Client: This site on adenosylmethionine decarboxylase, from an unclassified Tenacibaculum, is mostly helical and mixes greasy side chains with charged ones, many of them acidic. How does a nanobody cover the first kind while accommodating the second?

The target sequence is: MKRLGYHGLWEINDSPSELLKFEKTIKPFMDAVADTANLTVLSRNFKQFSPYGVTGVFLLSESHLSIHTWPEHGYAALDLFSCKKFNASLIKELIKEHFETETIVFTSIERGLIDRLELKSQ

The starting nanobody is: EVQLVESGGGLVQAGGSLRLSCVASGITLGNKGLAWYRQPPGNERDWVATIVQTVTIYADSVKGRFTVSRDNAKNTLYLQMNSLEPEDTATYYCWDRKNKIWGQGTLVTVSS

Co-folded model of the target and the binder:
């Protein structure tokens, strides 16, 4: 079955709130994820919320990477949608060590599934 | 005794370089995340750099100037600091997340 994209979703729980409050901690992490996955970042857009919390979105050649943080809940949501496969296990290790948590739930979804009968007719 | 000991701090002129060492004794440095933090005078402790396996992550303020590395045979974490600026003046600490221990700190003073 042919697929057009890979969508990884990480639920990051039980992170110390200080690590989730500010862009200065979030942006370098997102850069490292993109670098590790060999993704090309076209633009970076961040919103620093008051008093705390960050939304970050990277437009990629391969689609997008985003994060939303809720420091008051020790929670962040990380999304990576890419037409290229990526090493989800290594990204999980980056999350664990950068956000100082072991409590991570990962979901993977394949997108753009193409009917195999069309491929055979060619 | 289990401890992390930083060394290599000192007084240096702007534009200069220093190499900090963090030696573990009584334990083996974790093969998980190891990090450098710094505390400028009168300020909160700020994250500087992390190494996870072979992946390195740097605060934007030091990216391109600082390099974190480790030597497992010497049980040592390093921070190579180049193109130092007065704003880099701080006490530098190493952090081993696996073992949950901090070093005692080493002072770096960058004069203009």
């Amino acid at each position: 079955m042919k697929r057009l994209g890979y969508h990884g979703l990480w639920e990051i729980n039980d992170s110390p709130s200080e690590l989730l409050k500010f862009e200065k901690t979030i942006k370098p992490f997102m850069d490292a994820v993109a670098d590790t996955a060999n993704l090309t970042v076209l633009s970076r857009n961040f919103k620093q919320f008051s008093p705390y919390g960050v939304t970050g979105v990277f437009l990629l050649s391969e689609s997008h990477l985003s994060i939303h943080t809720w420091p008051e809940h020790g929670y962040a949501a990380l999304d990576l949608f890419s037409c290229k496969k990526f090493n989800a296990s290594l990204i999980k290790e980056l999350i664990k060590e950068h956000f100082e948590t072991e409590t991570i739930v990962f979901t993977s979804i394949e997108r753009g599934l193409i009917d195999r009968l069309e491929l055979k007719s060619q | 005794e289990v401890q992390l000991v930083e060394s290599g701090g000192g007084l240096v002129q702007a534009g200069g370089s220093l190499r900090l060492s963090c030696v573990a004794s009584g334990i083996t440095l974790g093969n998980k995340g190891l990090a450098w933090y710094r505390q400028p005078p009168g300020n909160e402790r700020d994250w500087v750099a992390t190494i996870v396996q072979t992946v390195t992550i740097y605060a934007d303020s030091v990216k391109g100037r600082f390099t974190v590395s480790r030597d497992n045979a010497k049980n040592t974490l390093y921070l190579q600091m180049n193109s130092l600026e007065p704003e880099d003046t701080a006490t530098y600490y190493c952090w081993d997340r696996k073992n949950k221990i901090w070093g005692q700190g080493t002072l770096v003073t960058v004069s203009s």

Consultant: Every structure and outcome here comes from computation, with no experimental measurement behind it. Numbering runs sequentially along each chain, without an antibody scheme.

In the starting model, the binder's CDR2 residues V52, V55 and I57, with framework W47, cover the target's P28, A32, L90, L94 and H98. Around them, binder K32 forms a salt bridge with target E93, and binder R97 with target E97 and E102. The binder's D46 and D60 pair with the target's K24 and K27.

Client: Do the binder mutations T28->N, G30->S and Q53->L together damage the interface?

Consultant: Yes, predicted binding suffers. The binder's T28 and G30, in CDR1, have no lasting target contact, and Q53 only grazes the target's L90 and E93. The variant has no reliable docked position, which such sparse contacts do not explain.

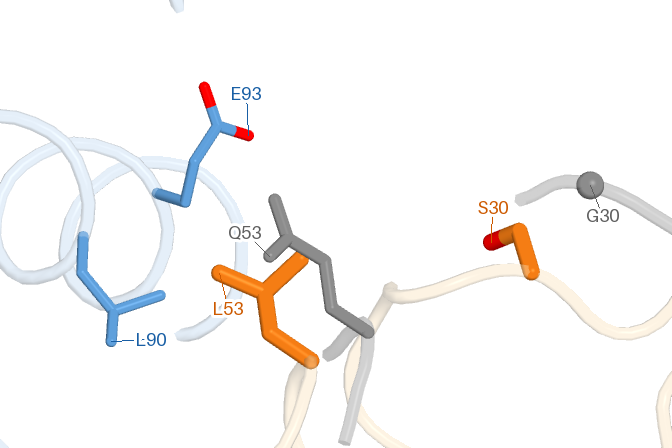
Q53->L and G30->S near target L90 and E93, with old side chains gray, new ones orange and target residues blue. Only one of the repeated predictions is pictured each time, with dashes for its possible hydrogen bonds; the description keeps to bonds found in a majority of the models.

Client: How do T50->S, V52->R and I57->Y alter recognition?

Consultant: Recognition is predicted to worsen, with no dependable binding mode. Binder T50 makes no steady contact, but V52 rests against the target's E93, L94 and E97, and I57 against its P28 and A32. Arginine and tyrosine may be too bulky there, though neither is tested alone.

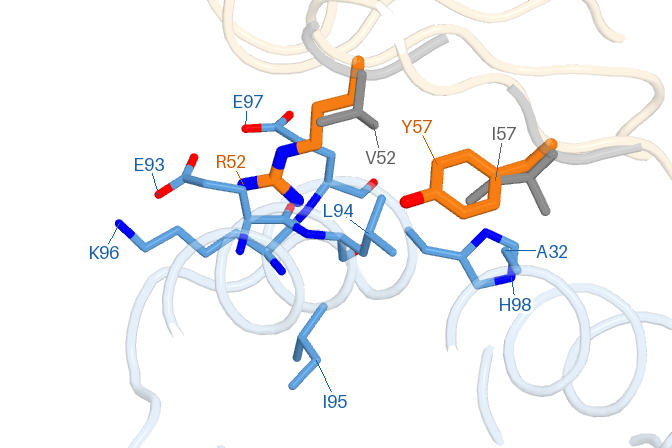
V52->R and I57->Y laid onto the earlier pose, near target A32, E93, L94 and E97.

Client: Should V52->A, V55->F and R97->K go into affinity maturation?

Consultant: No, the set seems to undermine predicted binding, and the placement becomes uncertain. Alanine offers less surface at binder position 52, while phenylalanine may crowd the target's L90 and L94. In CDR3, lysine keeps the charge but shortens the reach toward target E97 and E102. Any of these could contribute.

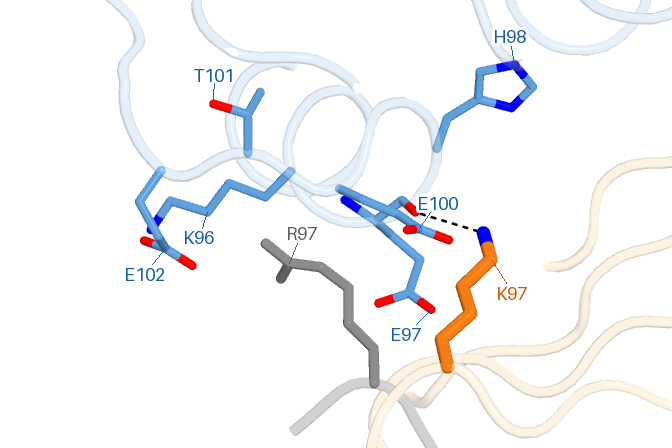
R97->K near target E97, E100 and E102.

Client: Should I expect K32->R, A59->F and R97->K to boost binding?

Consultant: No, expect a decline. Both charged swaps alter salt-bridging groups, and a large ring replaces binder A59, which only brushes target P28. No convincing complex emerges, and the effects cannot be separated.

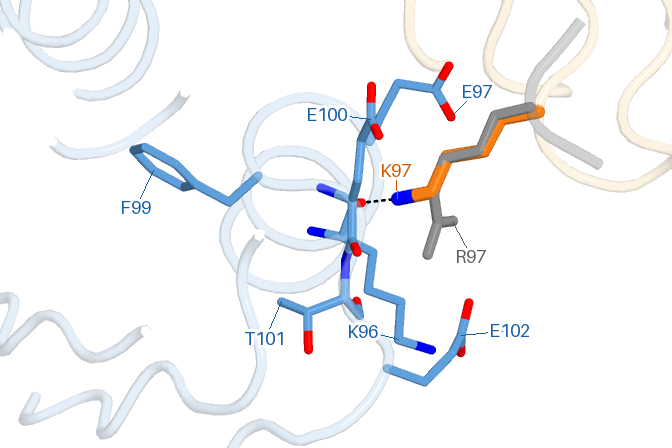
R97->K beside target K96, E97, E100 and E102.

Client: Tighter or looser after R97->K alone?

Consultant: Looser, by prediction, so this mutation suffices to unsettle the starting design. Arginine's broad guanidinium group can share hydrogen bonds between carboxylates, here the target's E97 and E102. Lysine's compact tip may span them less well in this setting.

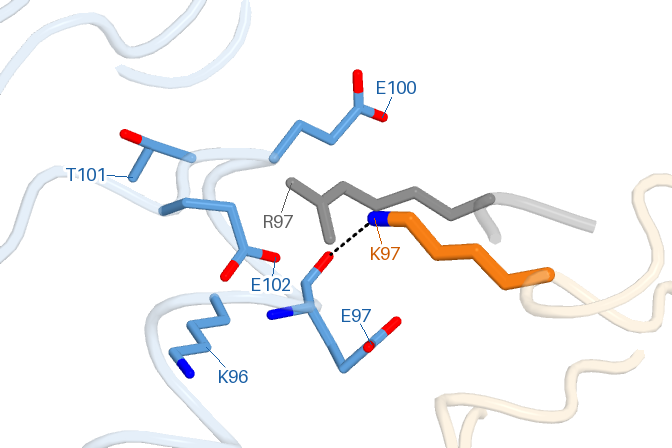
R97->K on its own, with target E97, E100 and E102.

Client: Evaluate G33->R, A59->G and R97->H against the running best.

Consultant: The variant probably underperforms the running best, still the starting design, and finds no settled pose. Histidine is short and mostly neutral, so it is a doubtful partner for the target's glutamates. Arginine also adds bulk where the backbone of binder G33 hydrogen-bonds to target E97, but the blame cannot be divided.

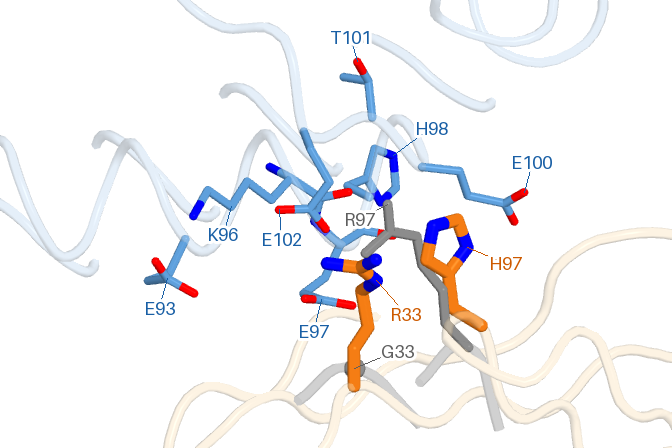
R97->H and G33->R laid onto the earlier pose, near target E93, E97, E100 and E102.

Client: Does K32->Q damage the interface?

Consultant: No, it likely benefits binding, and this variant becomes the running best. The CDR1 glutamine has no steady target contact, so the salt bridge to target E93 goes, as does the backbone hydrogen bond from binder G33. Meanwhile binder V55 gains contact with target T36, and binder I57 with target H98. An exposed salt bridge can be worth little, and releasing this one may let CDR2 sit better.

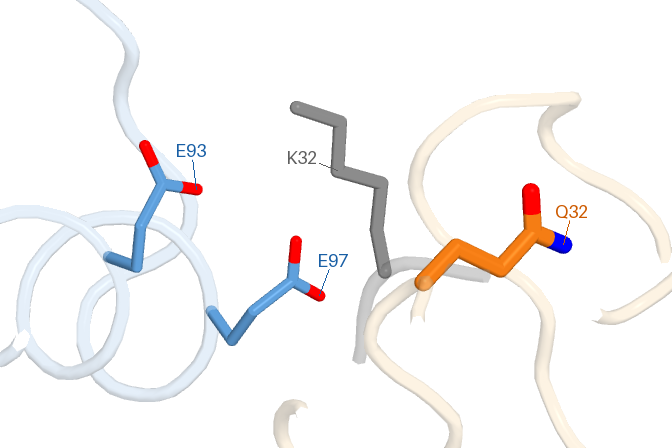
K32->Q near target E93 and E97.

Client: How do G33->Q, V55->L and Y58->R change recognition?

Consultant: Predicted recognition worsens sharply, leaving no trustworthy pose. The binder's G33 and Y58 only skim the target, but V55 nestles among the target's T36, L90 and L94. Leucine may be too long for that spot, although it arrives with other changes.

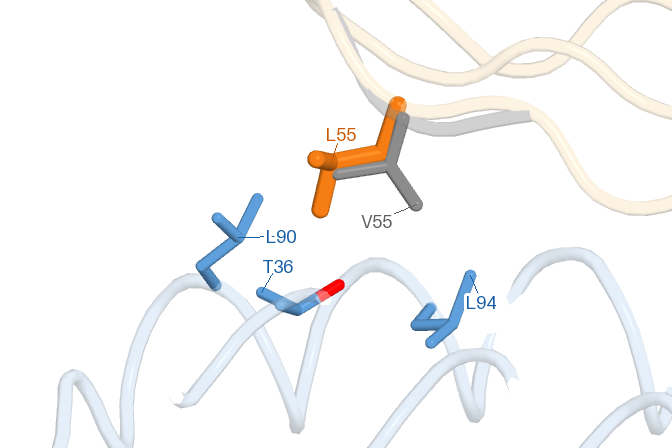
V55->L laid onto the earlier pose, among target T36, L90 and L94.

Client: Should I57->Q and R97->Y go into the maturation round?

Consultant: No, they seem to undermine modelled binding badly, and the docking becomes unreliable. Glutamine puts a polar amide where isoleucine covers the target's P28, A32, L94 and H98. Tyrosine removes the charge of binder R97, which pairs with target E97 and E102 and hydrogen-bonds to the backbone of target K96. Either loss could be costly.

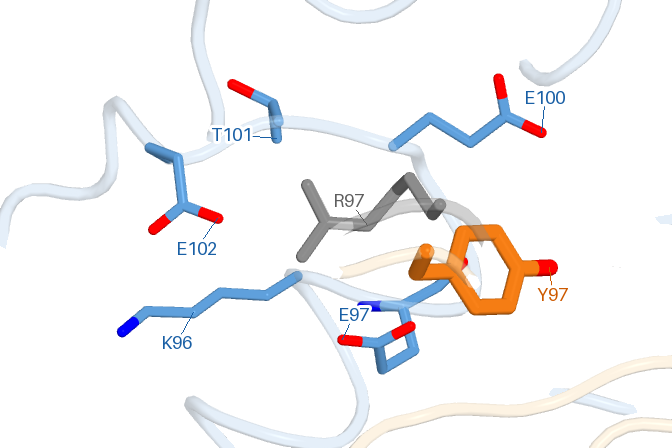
R97->Y laid onto the earlier pose, near target K96, E97 and E102.

Client: Should I expect a boost from G33->T and Y58->W?

Consultant: Yes, a boost is likely, and both join the running best. Threonine lies against target E97, which glycine scarcely reached, while tryptophan only grazes target P28, as tyrosine did. Elsewhere, binder D60 gains packing against target K27 and binder K63 pairs with target D35, though binder R97 loses target E102. Threonine filling a small gap is plausible, but the credit belongs to the pair.

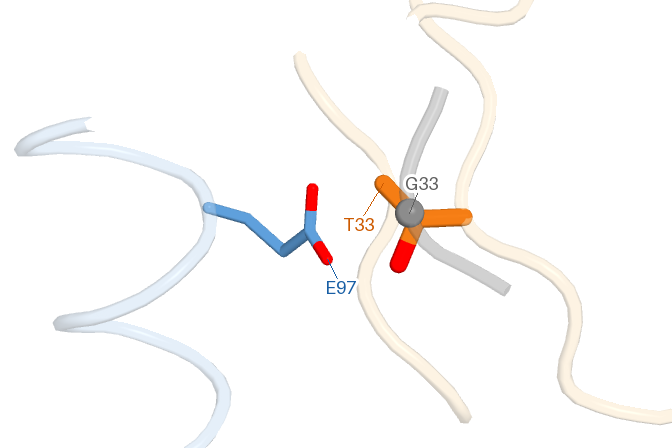
G33->T beside target E97.

Client: Tighter or looser after Q53->R?

Consultant: Much looser, the prediction says, with no stable placement. Binder Q53 now rests on target L90. Arginine might look attractive with target E93 nearby, but a long charged group may fit poorly against that leucine.

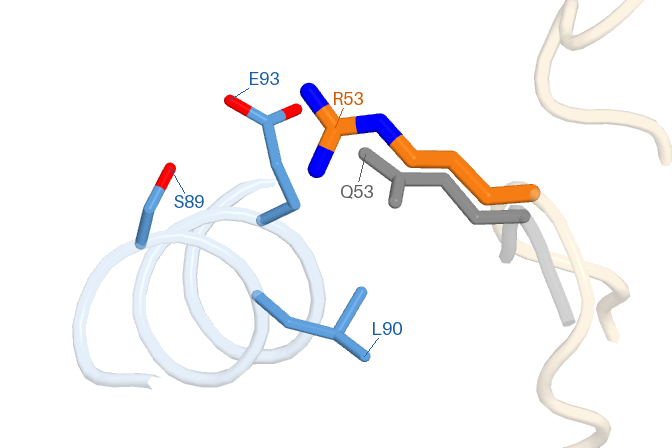
Q53->R near target S89, L90 and E93.

Client: How does I57->P compare with the running best?

Consultant: It probably underperforms by a wide margin, and no credible complex forms. Proline lacks isoleucine's reach across the target's P28, A32, L94 and H98. It also removes a backbone NH and could distort the CDR2 strand, so the cause may be lost packing, altered shape or both.

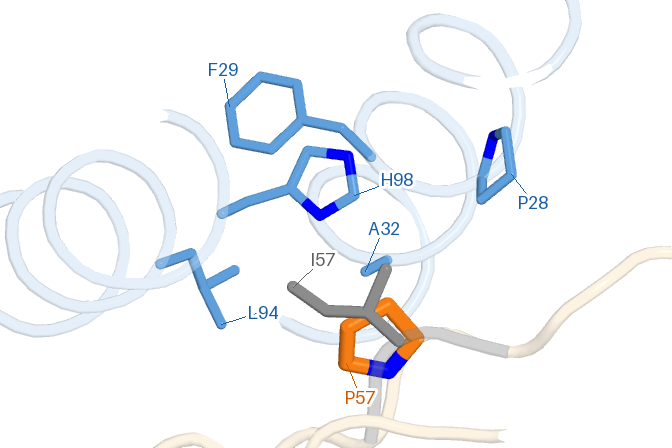
I57->P laid onto the earlier pose, near target P28, A32, L94 and H98.

Client: Do T50->S and R97->K damage the interface?

Consultant: Yes, binding likely suffers heavily, and the pose is uncertain. Binder T50 still has no steady contact, whereas R97 pairs with target E97 and lies against target E100. Lysine again seems a poor substitute in these surroundings, and the accompanying serine does not compensate.

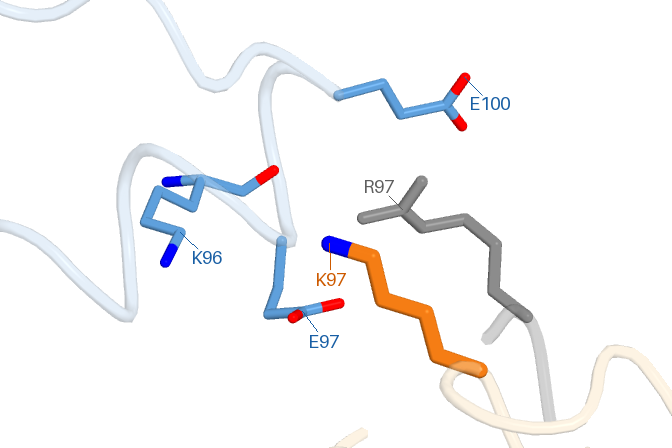
R97->K laid onto the earlier pose, beside target K96, E97 and E100.

Client: How do T50->S, W95->V and R97->K alter recognition?

Consultant: Predicted recognition improves greatly, and all three enter the running best. Binder S50 now touches target E97. Binder K97 lies along target E97 and E100, forms salt bridges with both, and hydrogen-bonds to the backbone of that E97.

Only W95->V separates this variant from the previous one, so it makes the difference in this background. Yet neither tryptophan nor valine there steadily contacts the target. Removing the large ring may give neighbouring binder residues room to settle.

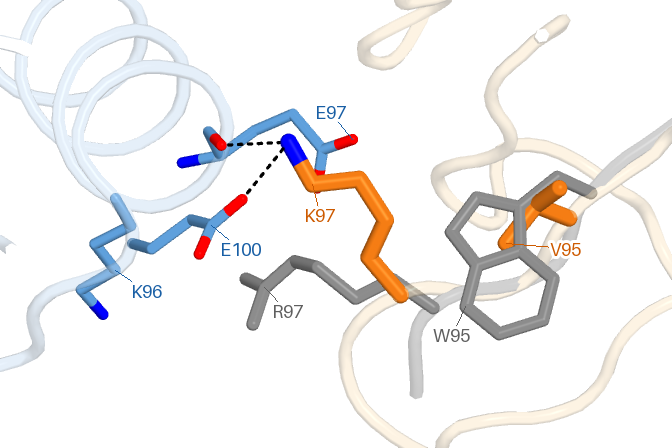
R97->K and W95->V, with target K96, E97 and E100.

Client: Should K97->D go into maturation?

Consultant: No, it seems to undermine predicted binding severely, with no reliable pose left. Aspartate is too short to reproduce lysine's contacts, and it presents a negative charge to the target's E97 and E100. Repulsion probably replaces attraction.

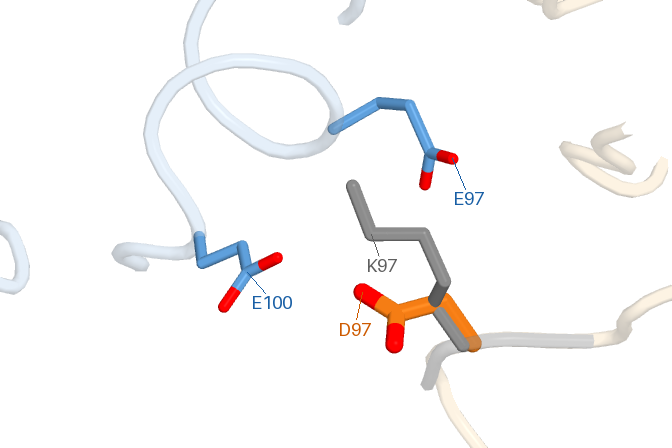
K97->D laid onto the earlier pose, facing target E97 and E100.

Client: Should I expect Q53->R, W58->Y and K97->R to boost binding?

Consultant: No, expect a steep decline and no well-defined complex. The variant restores earlier binder residues at 58 and 97, giving up lysine's fit against target E97 and E100. It also puts arginine beside target L90, which was already unfavorable alone, so it cannot tell us whether arginine at 97 would serve here.

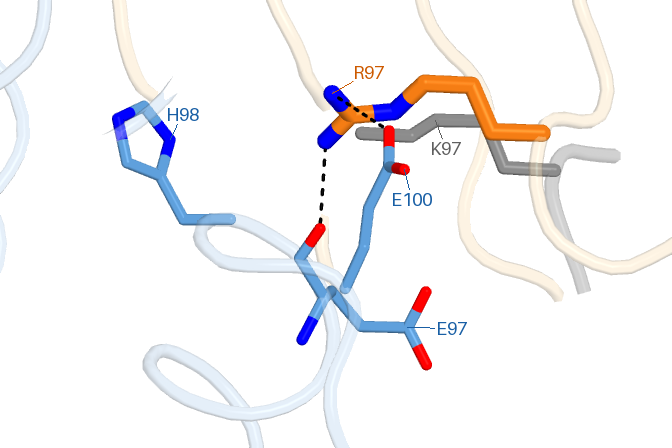
K97->R near target E97, H98 and E100.

Client: Which design comes out best overall?

Consultant: The one carrying K32->Q, G33->T, T50->S, Y58->W, W95->V and R97->K. It is predicted to bind far better than the start, with a confidently modelled interface.

Its sequence is: EVQLVESGGGLVQAGGSLRLSCVASGITLGNQTLAWYRQPPGNERDWVASIVQTVTIWADSVKGRFTVSRDNAKNTLYLQMNSLEPEDTATYYCVDKKNKIWGQGTLVTVSS

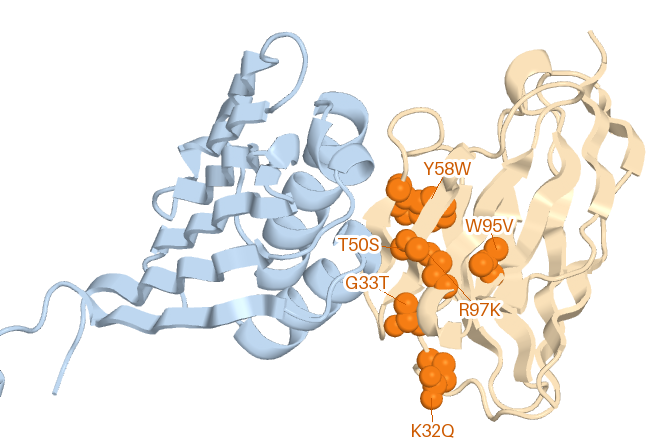
The whole final complex, with the target pale blue, the binder pale orange and side chains that differ from the start as orange spheres.

Client: What does this target want from a binder?

Consultant: The predictions favor aliphatic, branched side chains at binder positions 52, 55 and 57 over the target's P28, A32, T36, L90 and L94, with binder W47 against target P28 and H98. They favor small polar residues at binder 33 and 50 beside target E97, and neutral glutamine over lysine at binder 32. Binder 97 needs a long, positive side chain facing target E97 and E100, with lysine favored only in the company of V95 and S50. At the rim, binder D60 and K63 pair with target K27 and D31 respectively.

On the binder, the predictions argue against proline at 57, arginine at 53 and aspartate at 97. Resizing 52 or 55, or putting glutamine or tyrosine at 57, also looks risky, though that evidence comes only from combined mutations.